An arginine on a helix of GTP cyclohydrolase 1, with one glutamate beside it and another a turn away, was the most distinctive residue of this highly charged site. The target protein came from Pseudomonadota, and the binder was a nanobody (VHH) of 117 residues.

Target sequence: MATSTRSRRPTRAQAEDAVRVLLRWIGDDATRPGLRKTPARVVGSLDDWFSGYGVDPYEILGGSFQQVGHYRRLVTLRDIDFESHCEHHMAPMIGRIHLAYLPDRRLAGISKLVRVVEAYTRRLQVQERLTAEIARCINDVLEPRGVAVMVEAQHQCMTTRGVHRANVRMVTTEMLGVFQDDDRFRGEFLAAAGR

Starting nanobody sequence: QVQLQESGGGLVEAGGSLRLSCLGSGLTYRLSGVGWFRQAPGKEREFVASIELILGITNYADSVKGRFTISRDNAKNTVYLQMSSLKPEDTAVYYCAGDLNGRWSVWGQGTQVTVSS

Predicted starting complex, target first:
Amino acid sequence: MATSTRSRRPTRAQAEDAVRVLLRWIGDDATRPGLRKTPARVVGSLDDWFSGYGVDPYEILGGSFQQVGHYRRLVTLRDIDFESHCEHHMAPMIGRIHLAYLPDRRLAGISKLVRVVEAYTRRLQVQERLTAEIARCINDVLEPRGVAVMVEAQHQCMTTRGVHRANVRMVTTEMLGVFQDDDRFRGEFLAAAGR
Amino acid sequence: QVQLQESGGGLVEAGGSLRLSCLGSGLTYRLSGVGWFRQAPGKEREFVASIELILGITNYADSVKGRFTISRDNAKNTVYLQMSSLKPEDTAVYYCAGDLNGRWSVWGQGTQVTVSS
């Protein structure tokens, strides 16, 4: 590669300057006392909100899992609170994720599953893609008999396009294996997710 | 673990068409997207087009919009770049790239496209 994309990453100072430009664009004065620290705070928040870039969720799960000989019961994690941002306007997407899998040979620690969710949610996202990516990662690495993922979230861009509607939420699901093929497993997952 | 292989380059007259192919092998299910980039001699590599593999969202550089079309065939693990109304300025080595974890981190070796006047 003759040209590295790494050499083109902005510095922190450049990122803060871009925030100052946006403050002037919206019609405010970036030098007033209330906004003096805003560029640094915004850039710091972006670091936190988008910490999933460059993280490999496949390594998170693949680095350690336990083989189980006889555990054949549904593993369900529900009410995983998440915050993400819609790639259309970088607007907040806030909600809950529920997931389940039926193990075959591999069982992941609960903290590893949450870290996979966080790796995908801490990126610019589309809710349907987020749902599919989590399910696909769990399916590929743990090779379970099935995976189910449900994401329910409020989208700020829908809220700000008209009258404020804080109660509207979008629900997306991804069902693989036994959850796709057998209504009993699908029903068990939906009941566990409070449906 | 993911490998990408371009094909379909060659020599074509201005105004002509070519279709480039990007064949994926290995753990291709890990890719979130595929993009085409190009590099002319003495120039920096530039973005041409991309397709997001879950929702099918496409993006194009302004210089090729309306002339190039990116598409995919999931059954064949292949992404295509249909190039039409080719200009001498389109002459370059074309690279296929894969988006892993939000970054263009998998690259093919490139295929030469030459557009004669």
């Amino acid at each position: 590669m003759a040209t590295s994309t790494r050499s083109r990453r902005p510095t922190r100072a450049q990122a803060e300057d871009a925030v100052r430009v946006l403050l002037r664009w919206i019609g405010d004065d970036a030098t007033r006392p209330g906004l003096r620290k805003t560029p640094a705070r915004v850039v710091g928040s972006l670091d936190d909100w988008f910490s999933g870039y460059g993280v490999d969720p496949y390594e998170i799960l693949g680095g350690s899992f336990q083989q189980v000989g006889h555990y054949r019961r549904l593993v369900t994690l529900r009410d995983i609170d998440f915050e993400s941002h819609c790639e259309h306007h970088m607007a907040p997407m806030i909600g809950r994720i529920h997931l389940a899998y039926l193990p075959d040979r591999r069982l992941a620690g609960i903290s590893k599953l949450v870290r996979v969710v966080e790796a995908y949610t801490r990126r610019l996202q589309v809710q349907e893609r987020l749902t599919a990516e989590i399910a696909r990662c769990i399916n590929d690495v743990l090779e379970p008999r099935g995976v189910a993922v449900m994401v329910e979230a409020q989208h700020q861009c829908m809220t700000t396009r008209g009258v404020h509607r804080a109660n509207v939420r979008m629900v997306t699901t991804e069902m693989l294996g036994v959850f796709q093929d057998d209504d009993r497993f699908r029903g068990e997952f939906l009941a566990a997710a409070g449906r | 673990q993911v490998q990408l292989q371009e094909s379909g380059g060659g020599l074509v007259e201005a105004g002509g068409s070519l279709r480039l192919s990007c064949l994926g092998s290995g753990l291709t299910y890990r890719l979130s997207g595929v993009g085409w980039f190009r590099q002319a001699p003495g120039k920096e590599r530039e973005f041409v087009a991309s397709i997001e593999l879950i929702l099918g969202i496409t993006n194009y550089a302004d210089s090729v919009k309306g002339r190039f079309t990116i598409s995919r065939d999931n059954a064949k693990n292949t992404v295509y770049l249909q190039m039409s109304s080719l200009k001498p300025e389109d002459t370059a080595v074309y690279y296929c790239a894969g988006d892993l974890n939000g970054r263009w981190s998998v690259w093919g070796q490139g295929t030469q496209v030459t557009v004669s006047s």

All structures and effects described here were computed by prediction, and none was measured. Residues were numbered sequentially along each chain, without an antibody numbering scheme. Each mutant carried one substitution and was compared with the current lead, the best design up to that point. The first lead was the starting nanobody, which the model could not place reliably on the target.

The mutant with I to D at position 54, in CDR2, was predicted to bind less strongly. It exchanged a branched hydrocarbon for a short acid that is costly to bury. Neither version had a dependable position on the target, so the loss could not be traced to a contact. The binder kept I54.

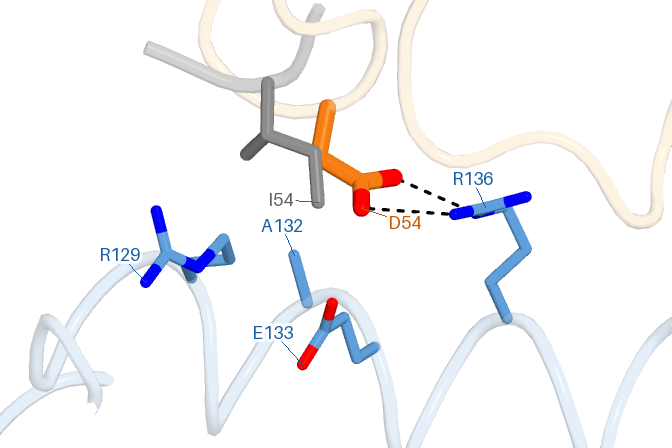
I to D at binder position 54, with the old side chain in gray, the new one in orange and target R129, A132, E133 and R136 in blue. Dashes in these pictures mark polar contacts in a single prediction; only those that persist from model to model count as bonds in the text.

In this model, L to I at position 55, also in CDR2, appeared to leave the binder worse at binding the target. The two side chains are equal in size, but isoleucine branches closer to the backbone. Shape may have mattered, although the placement was too uncertain to show how. L55 stayed.

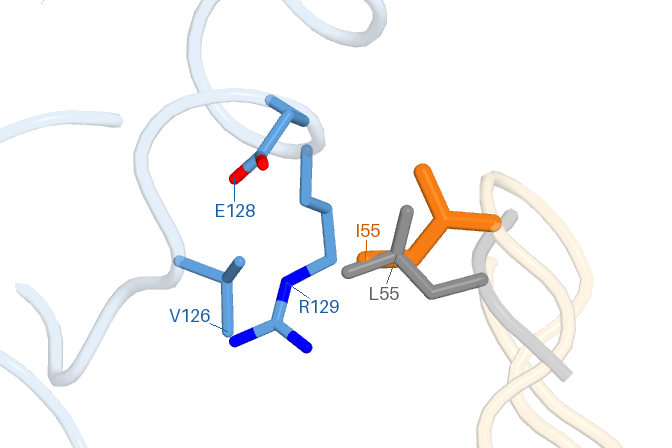
L to I at binder position 55, with target V126, E128 and R129.

Put simply, I to Y at position 54 was predicted to make the binder stick less tightly. Again, no trustworthy complex emerged. Both an acid and a large aromatic had now fared worse than isoleucine, which suggested that this CDR2 position suited a compact nonpolar residue.

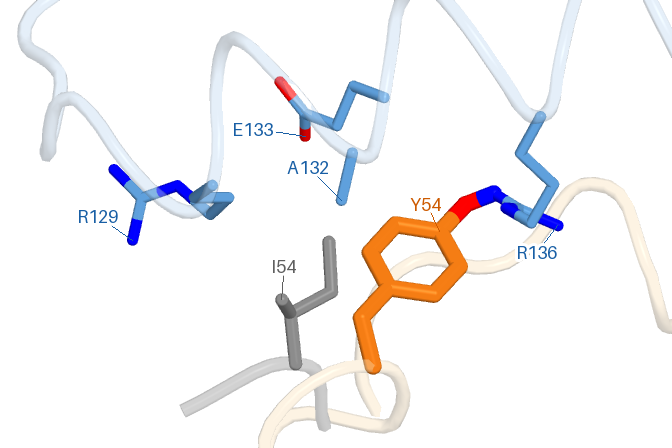
I to Y at binder position 54, with target R129, A132, E133 and R136.

With G to L at position 102, in CDR3, the modelled grip on the target was looser than before. Leucine added nonpolar bulk and removed some of glycine's backbone freedom. The nanobody still found no settled position, leaving the cause open, and the starting design remained the current lead.

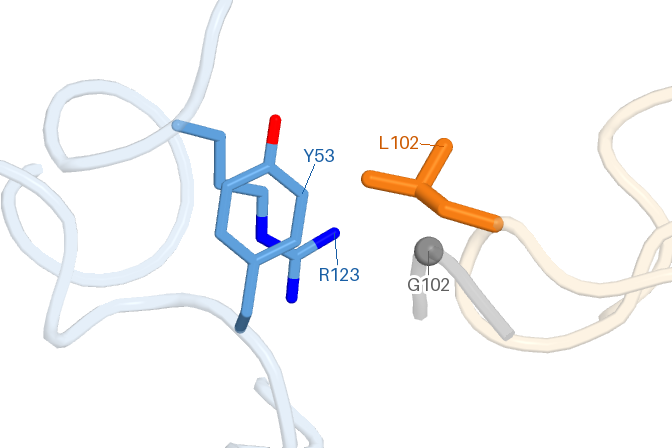
G to L at binder position 102, with target Y53 and R123.

The mutant with G to R at position 102 showed a computed gain in affinity. Where the glycine version had no reliable placement, binder R102 now lay against target Y53 and R123, hydrogen bonded to the backbone of target L124 and formed a salt bridge with target E133. It also came close to the positive charges of target R123 and R129, but the favorable contacts apparently outweighed that repulsion. Since leucine had not helped, arginine's reach and charged tip were likelier explanations than added bulk. This mutant became the current lead.

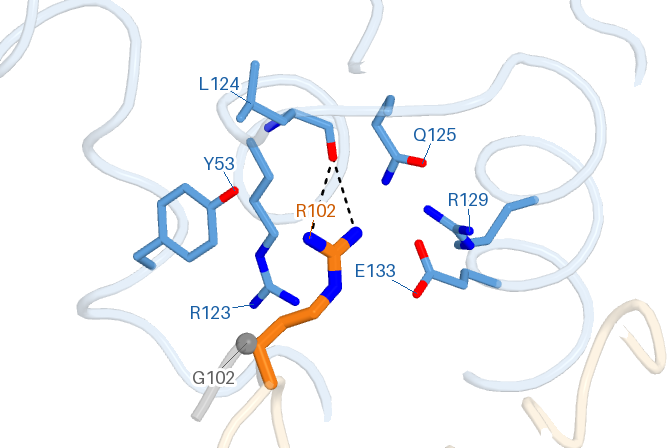
G to R at binder position 102, with target Y53, R123, L124, R129 and E133.

The mutant with R to L at position 103 was expected to bind about as strongly as the current lead. This CDR3 arginine had only grazed target Y53, and leucine made no lasting contact. Unlike its neighbor, binder R103 seemed to contribute little to the interface. The substitution was not carried forward.

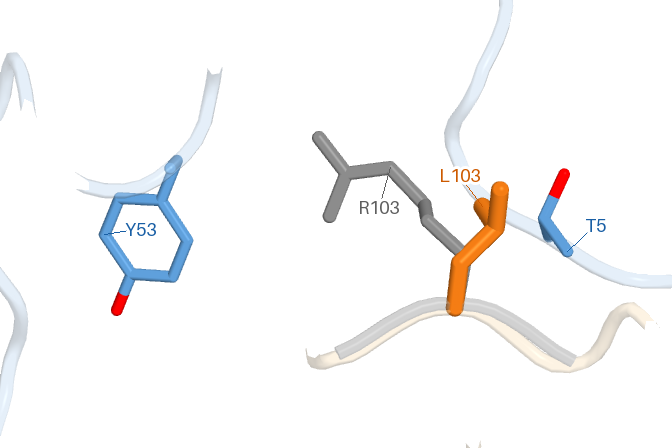
R to L at binder position 103, with target T5 and Y53.

In the model, L to I at position 31, in CDR1, left the binder no better or worse at binding. Both residues hydrogen bonded to target R136 through their own backbone. Such a bond does not directly involve the side chain, which plausibly explained the tolerance. The lead kept L31.

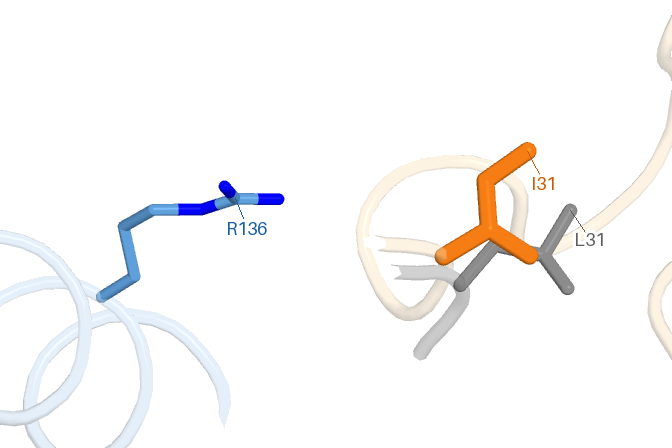
L to I at binder position 31, with target R136.

E to F at position 52, in CDR2, was expected to make the binder stick less tightly. The glutamate had made only glancing contact with target R129, yet with phenylalanine the model could no longer place the nanobody reliably. Losing a negative charge near that arginine, adding a bulky ring, or both could have been responsible. The mutant was set aside.

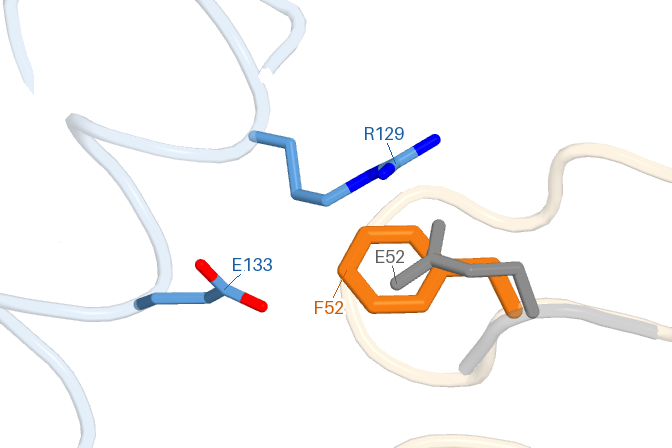
E to F at binder position 52, with target R129 and E133.

With E to D at position 52, the predicted grip was tighter than before. Aspartate kept the charge on a side chain one carbon shorter, and the marginal contact with target R129 became a salt bridge. The shorter, less flexible acid presumably held its carboxylate in a better place for pairing. D52 joined R102 in the current lead.

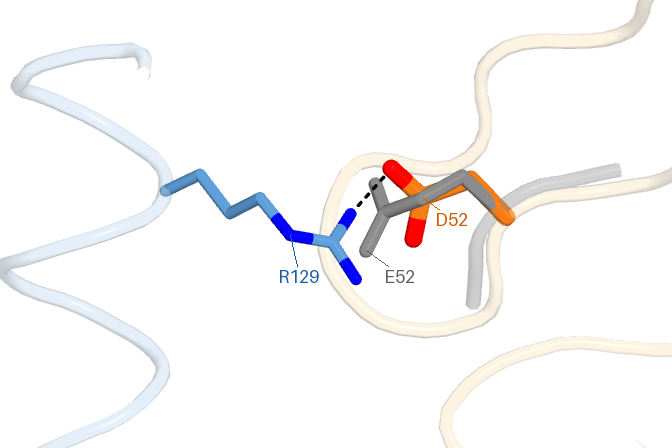
E to D at binder position 52, with target R129.

R to F at position 102 brought a large loss in computed affinity. The arginine had provided a salt bridge to target E133, a hydrogen bond to the backbone of target L124, and packing against target Y53 and R123. A phenyl ring could supply neither polar interaction, and the complex lost its well-defined arrangement. Together with the leucine result, this suggested that nonpolar packing could not replace arginine's chemistry here. R102 was retained.

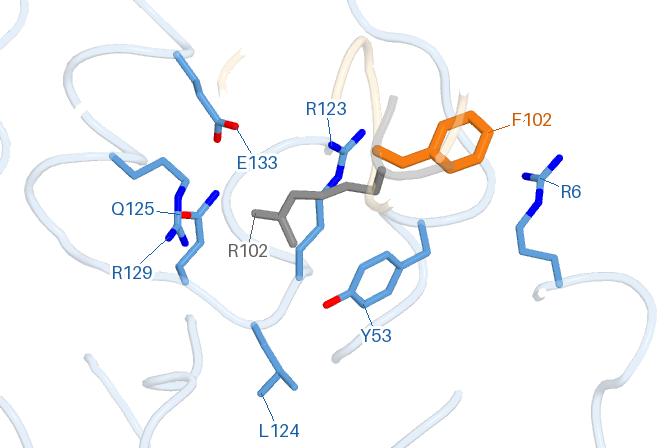
R to F at binder position 102, with target Y53, R123, L124, R129 and E133.

The mutant with L to E at position 55 was predicted to bind more weakly. Leucine had rested against target E128 and R129. Glutamate still packed against R129 and even formed a salt bridge to it, but lost the contact with E128. As isoleucine had also done worse, leucine's particular fit against these long side chains seemed to be worth more than another charge pair. The lead kept L55.

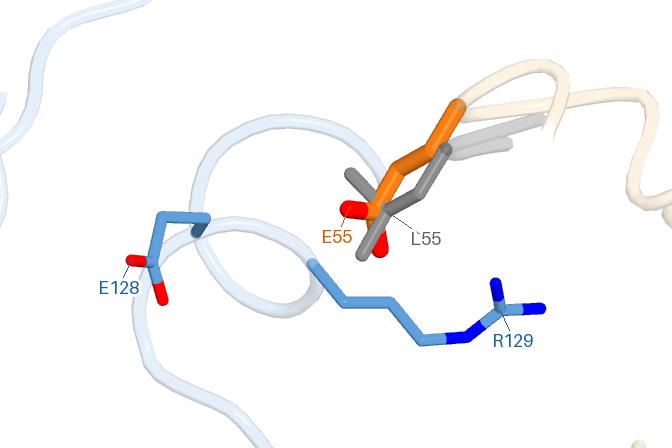
L to E at binder position 55, with target E128 and R129.

In this model, N to E at position 101, in CDR3, appeared to make the nanobody a worse binder. Asparagine had hydrogen bonded to target R123 and the backbone of target V55 while leaning on target D56. Glutamate formed a salt bridge with R123, but gave up the backbone bond and brought its negative charge close to D56. A neutral amide, able to both donate and accept hydrogen bonds, probably suited this spot between opposite charges better. N101 stayed.

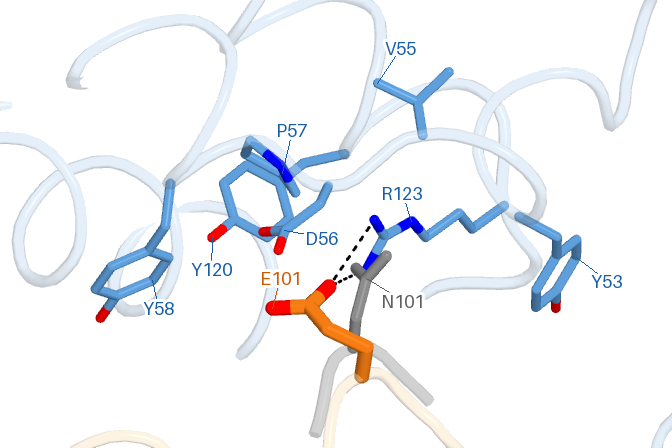
N to E at binder position 101, with target V55, D56 and R123.

L to F at position 53, in CDR2, was predicted to make the binder stick more tightly. Leucine had no consistent contact with the target, and phenylalanine only brushed target R136. Aromatic rings can interact favorably with arginine, but so slight a contact did not clearly account for the gain. F53 was carried into the current lead.

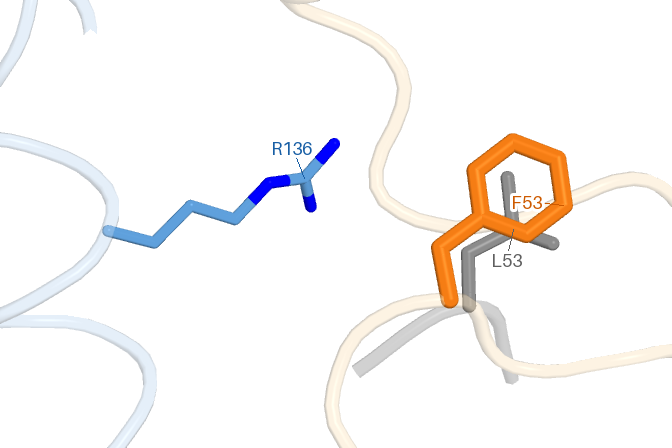
L to F at binder position 53, with target R136.

With N to Q at position 101, the modelled grip was no tighter or looser than before. Glutamine kept the hydrogen bond to target R123 and packed against target D56, but lacked asparagine's bond to the backbone of target V55. That bond therefore looked dispensable. Because glutamine is about the size of glutamate, the comparison pointed to charge as the likely reason for the earlier loss here. The lead kept N101.

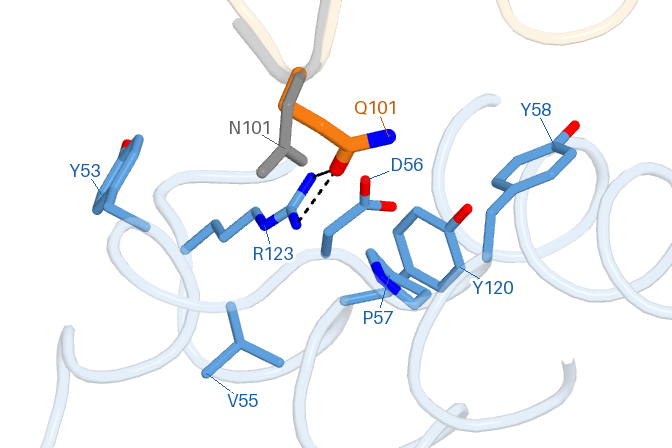
N to Q at binder position 101, with target V55, D56 and R123.

L to I at position 100, in CDR3, gave a gain in computed affinity. Neither residue touched the target in any sustained way, so the contacts did not explain the result. Branching near the backbone might have steadied the loop carrying binder N101 and R102, though this was only conjecture. I100 entered the current lead.

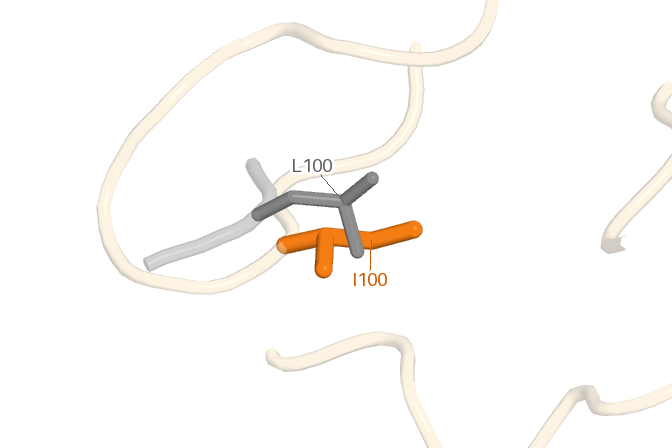
L to I at binder position 100, with no target residue near enough to be drawn.

The mutant with D to W at position 52 was expected to bind far less strongly. The salt bridge to target R129 disappeared, and tryptophan made no stable contact in its place. The damage also spread: binder Y29 and L31 lost their backbone hydrogen bonds to target R136, and binder I54 no longer packed against R129. Like phenylalanine, the large neutral ring apparently disturbed how the whole nanobody sat. D52 was retained.

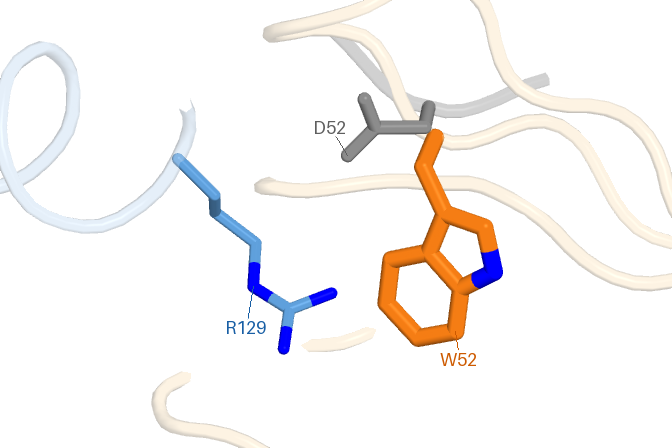
D to W at binder position 52, with target R129.

In the model, Y to P at position 29, in CDR1, left the binder worse at binding the target. Proline preserved the backbone hydrogen bond to target R136 but lost tyrosine's packing against target Y58 and D140. Binder R102 also stopped packing against target R123. The aromatic side chain thus seemed to matter, although proline's rigid backbone may have contributed to the loss. Y29 stayed.

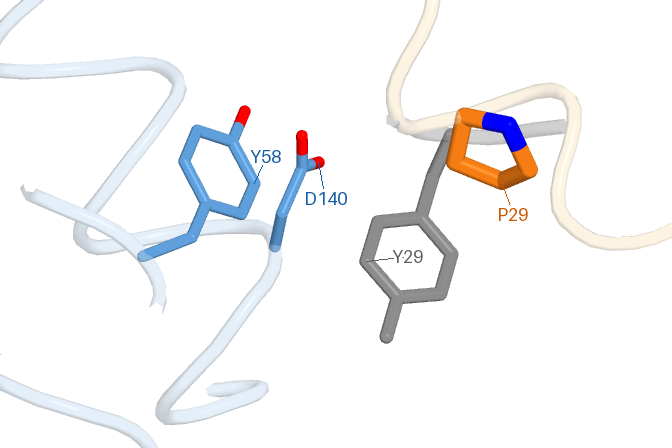
Y to P at binder position 29, with target Y58 and D140.

The best design carried four substitutions: E to D at position 52, L to F at position 53, L to I at position 100 and G to R at position 102. It was predicted to bind far better than the starting nanobody, and its interface was modelled with confidence.

Final nanobody sequence: QVQLQESGGGLVEAGGSLRLSCLGSGLTYRLSGVGWFRQAPGKEREFVASIDFILGITNYADSVKGRFTISRDNAKNTVYLQMSSLKPEDTAVYYCAGDINRRWSVWGQGTQVTVSS

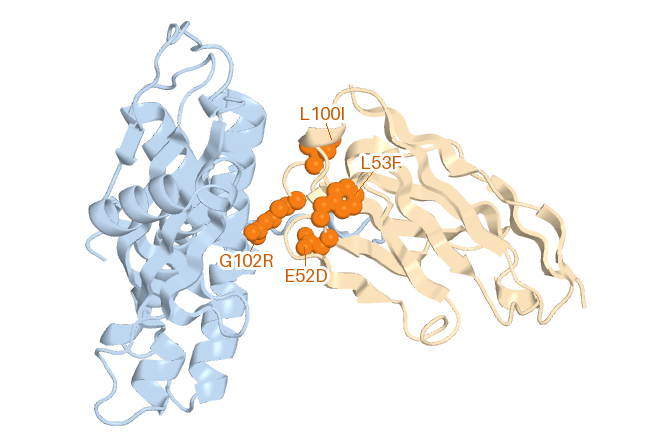
The whole final complex, with the target in pale blue, the binder in pale orange and the side chains that differ from the start as orange spheres.

Overall, the predictions favored an arginine at binder position 102, reaching target E133 and the L124 backbone, and a short acid at position 52, paired with target R129. They favored nonpolar packing beside that pair, with binder I54 against target R129, E133 and R136, and binder L55 against target E128 and R129. Position 101 suited a neutral amide that could hydrogen bond to target R123. In CDR1, the preferred design laid Y29 against target Y58 and D140, and bonded to target R136 through the backbones of positions 29 and 31. Binder R30, never varied, formed a salt bridge with target D56 and packed against target Y58. Binder F53 and I100 were also favored, for less clear reasons.

The predictions argued against aromatics at binder position 52, nonpolar residues at 102, proline at 29, aspartate or tyrosine at 54, and isoleucine at 55. They also disfavored glutamate at 55 and 101, even though each made a salt bridge. On this target, where opposite charges lay side by side, a new charge had to suit the neighboring residues as well as its partner.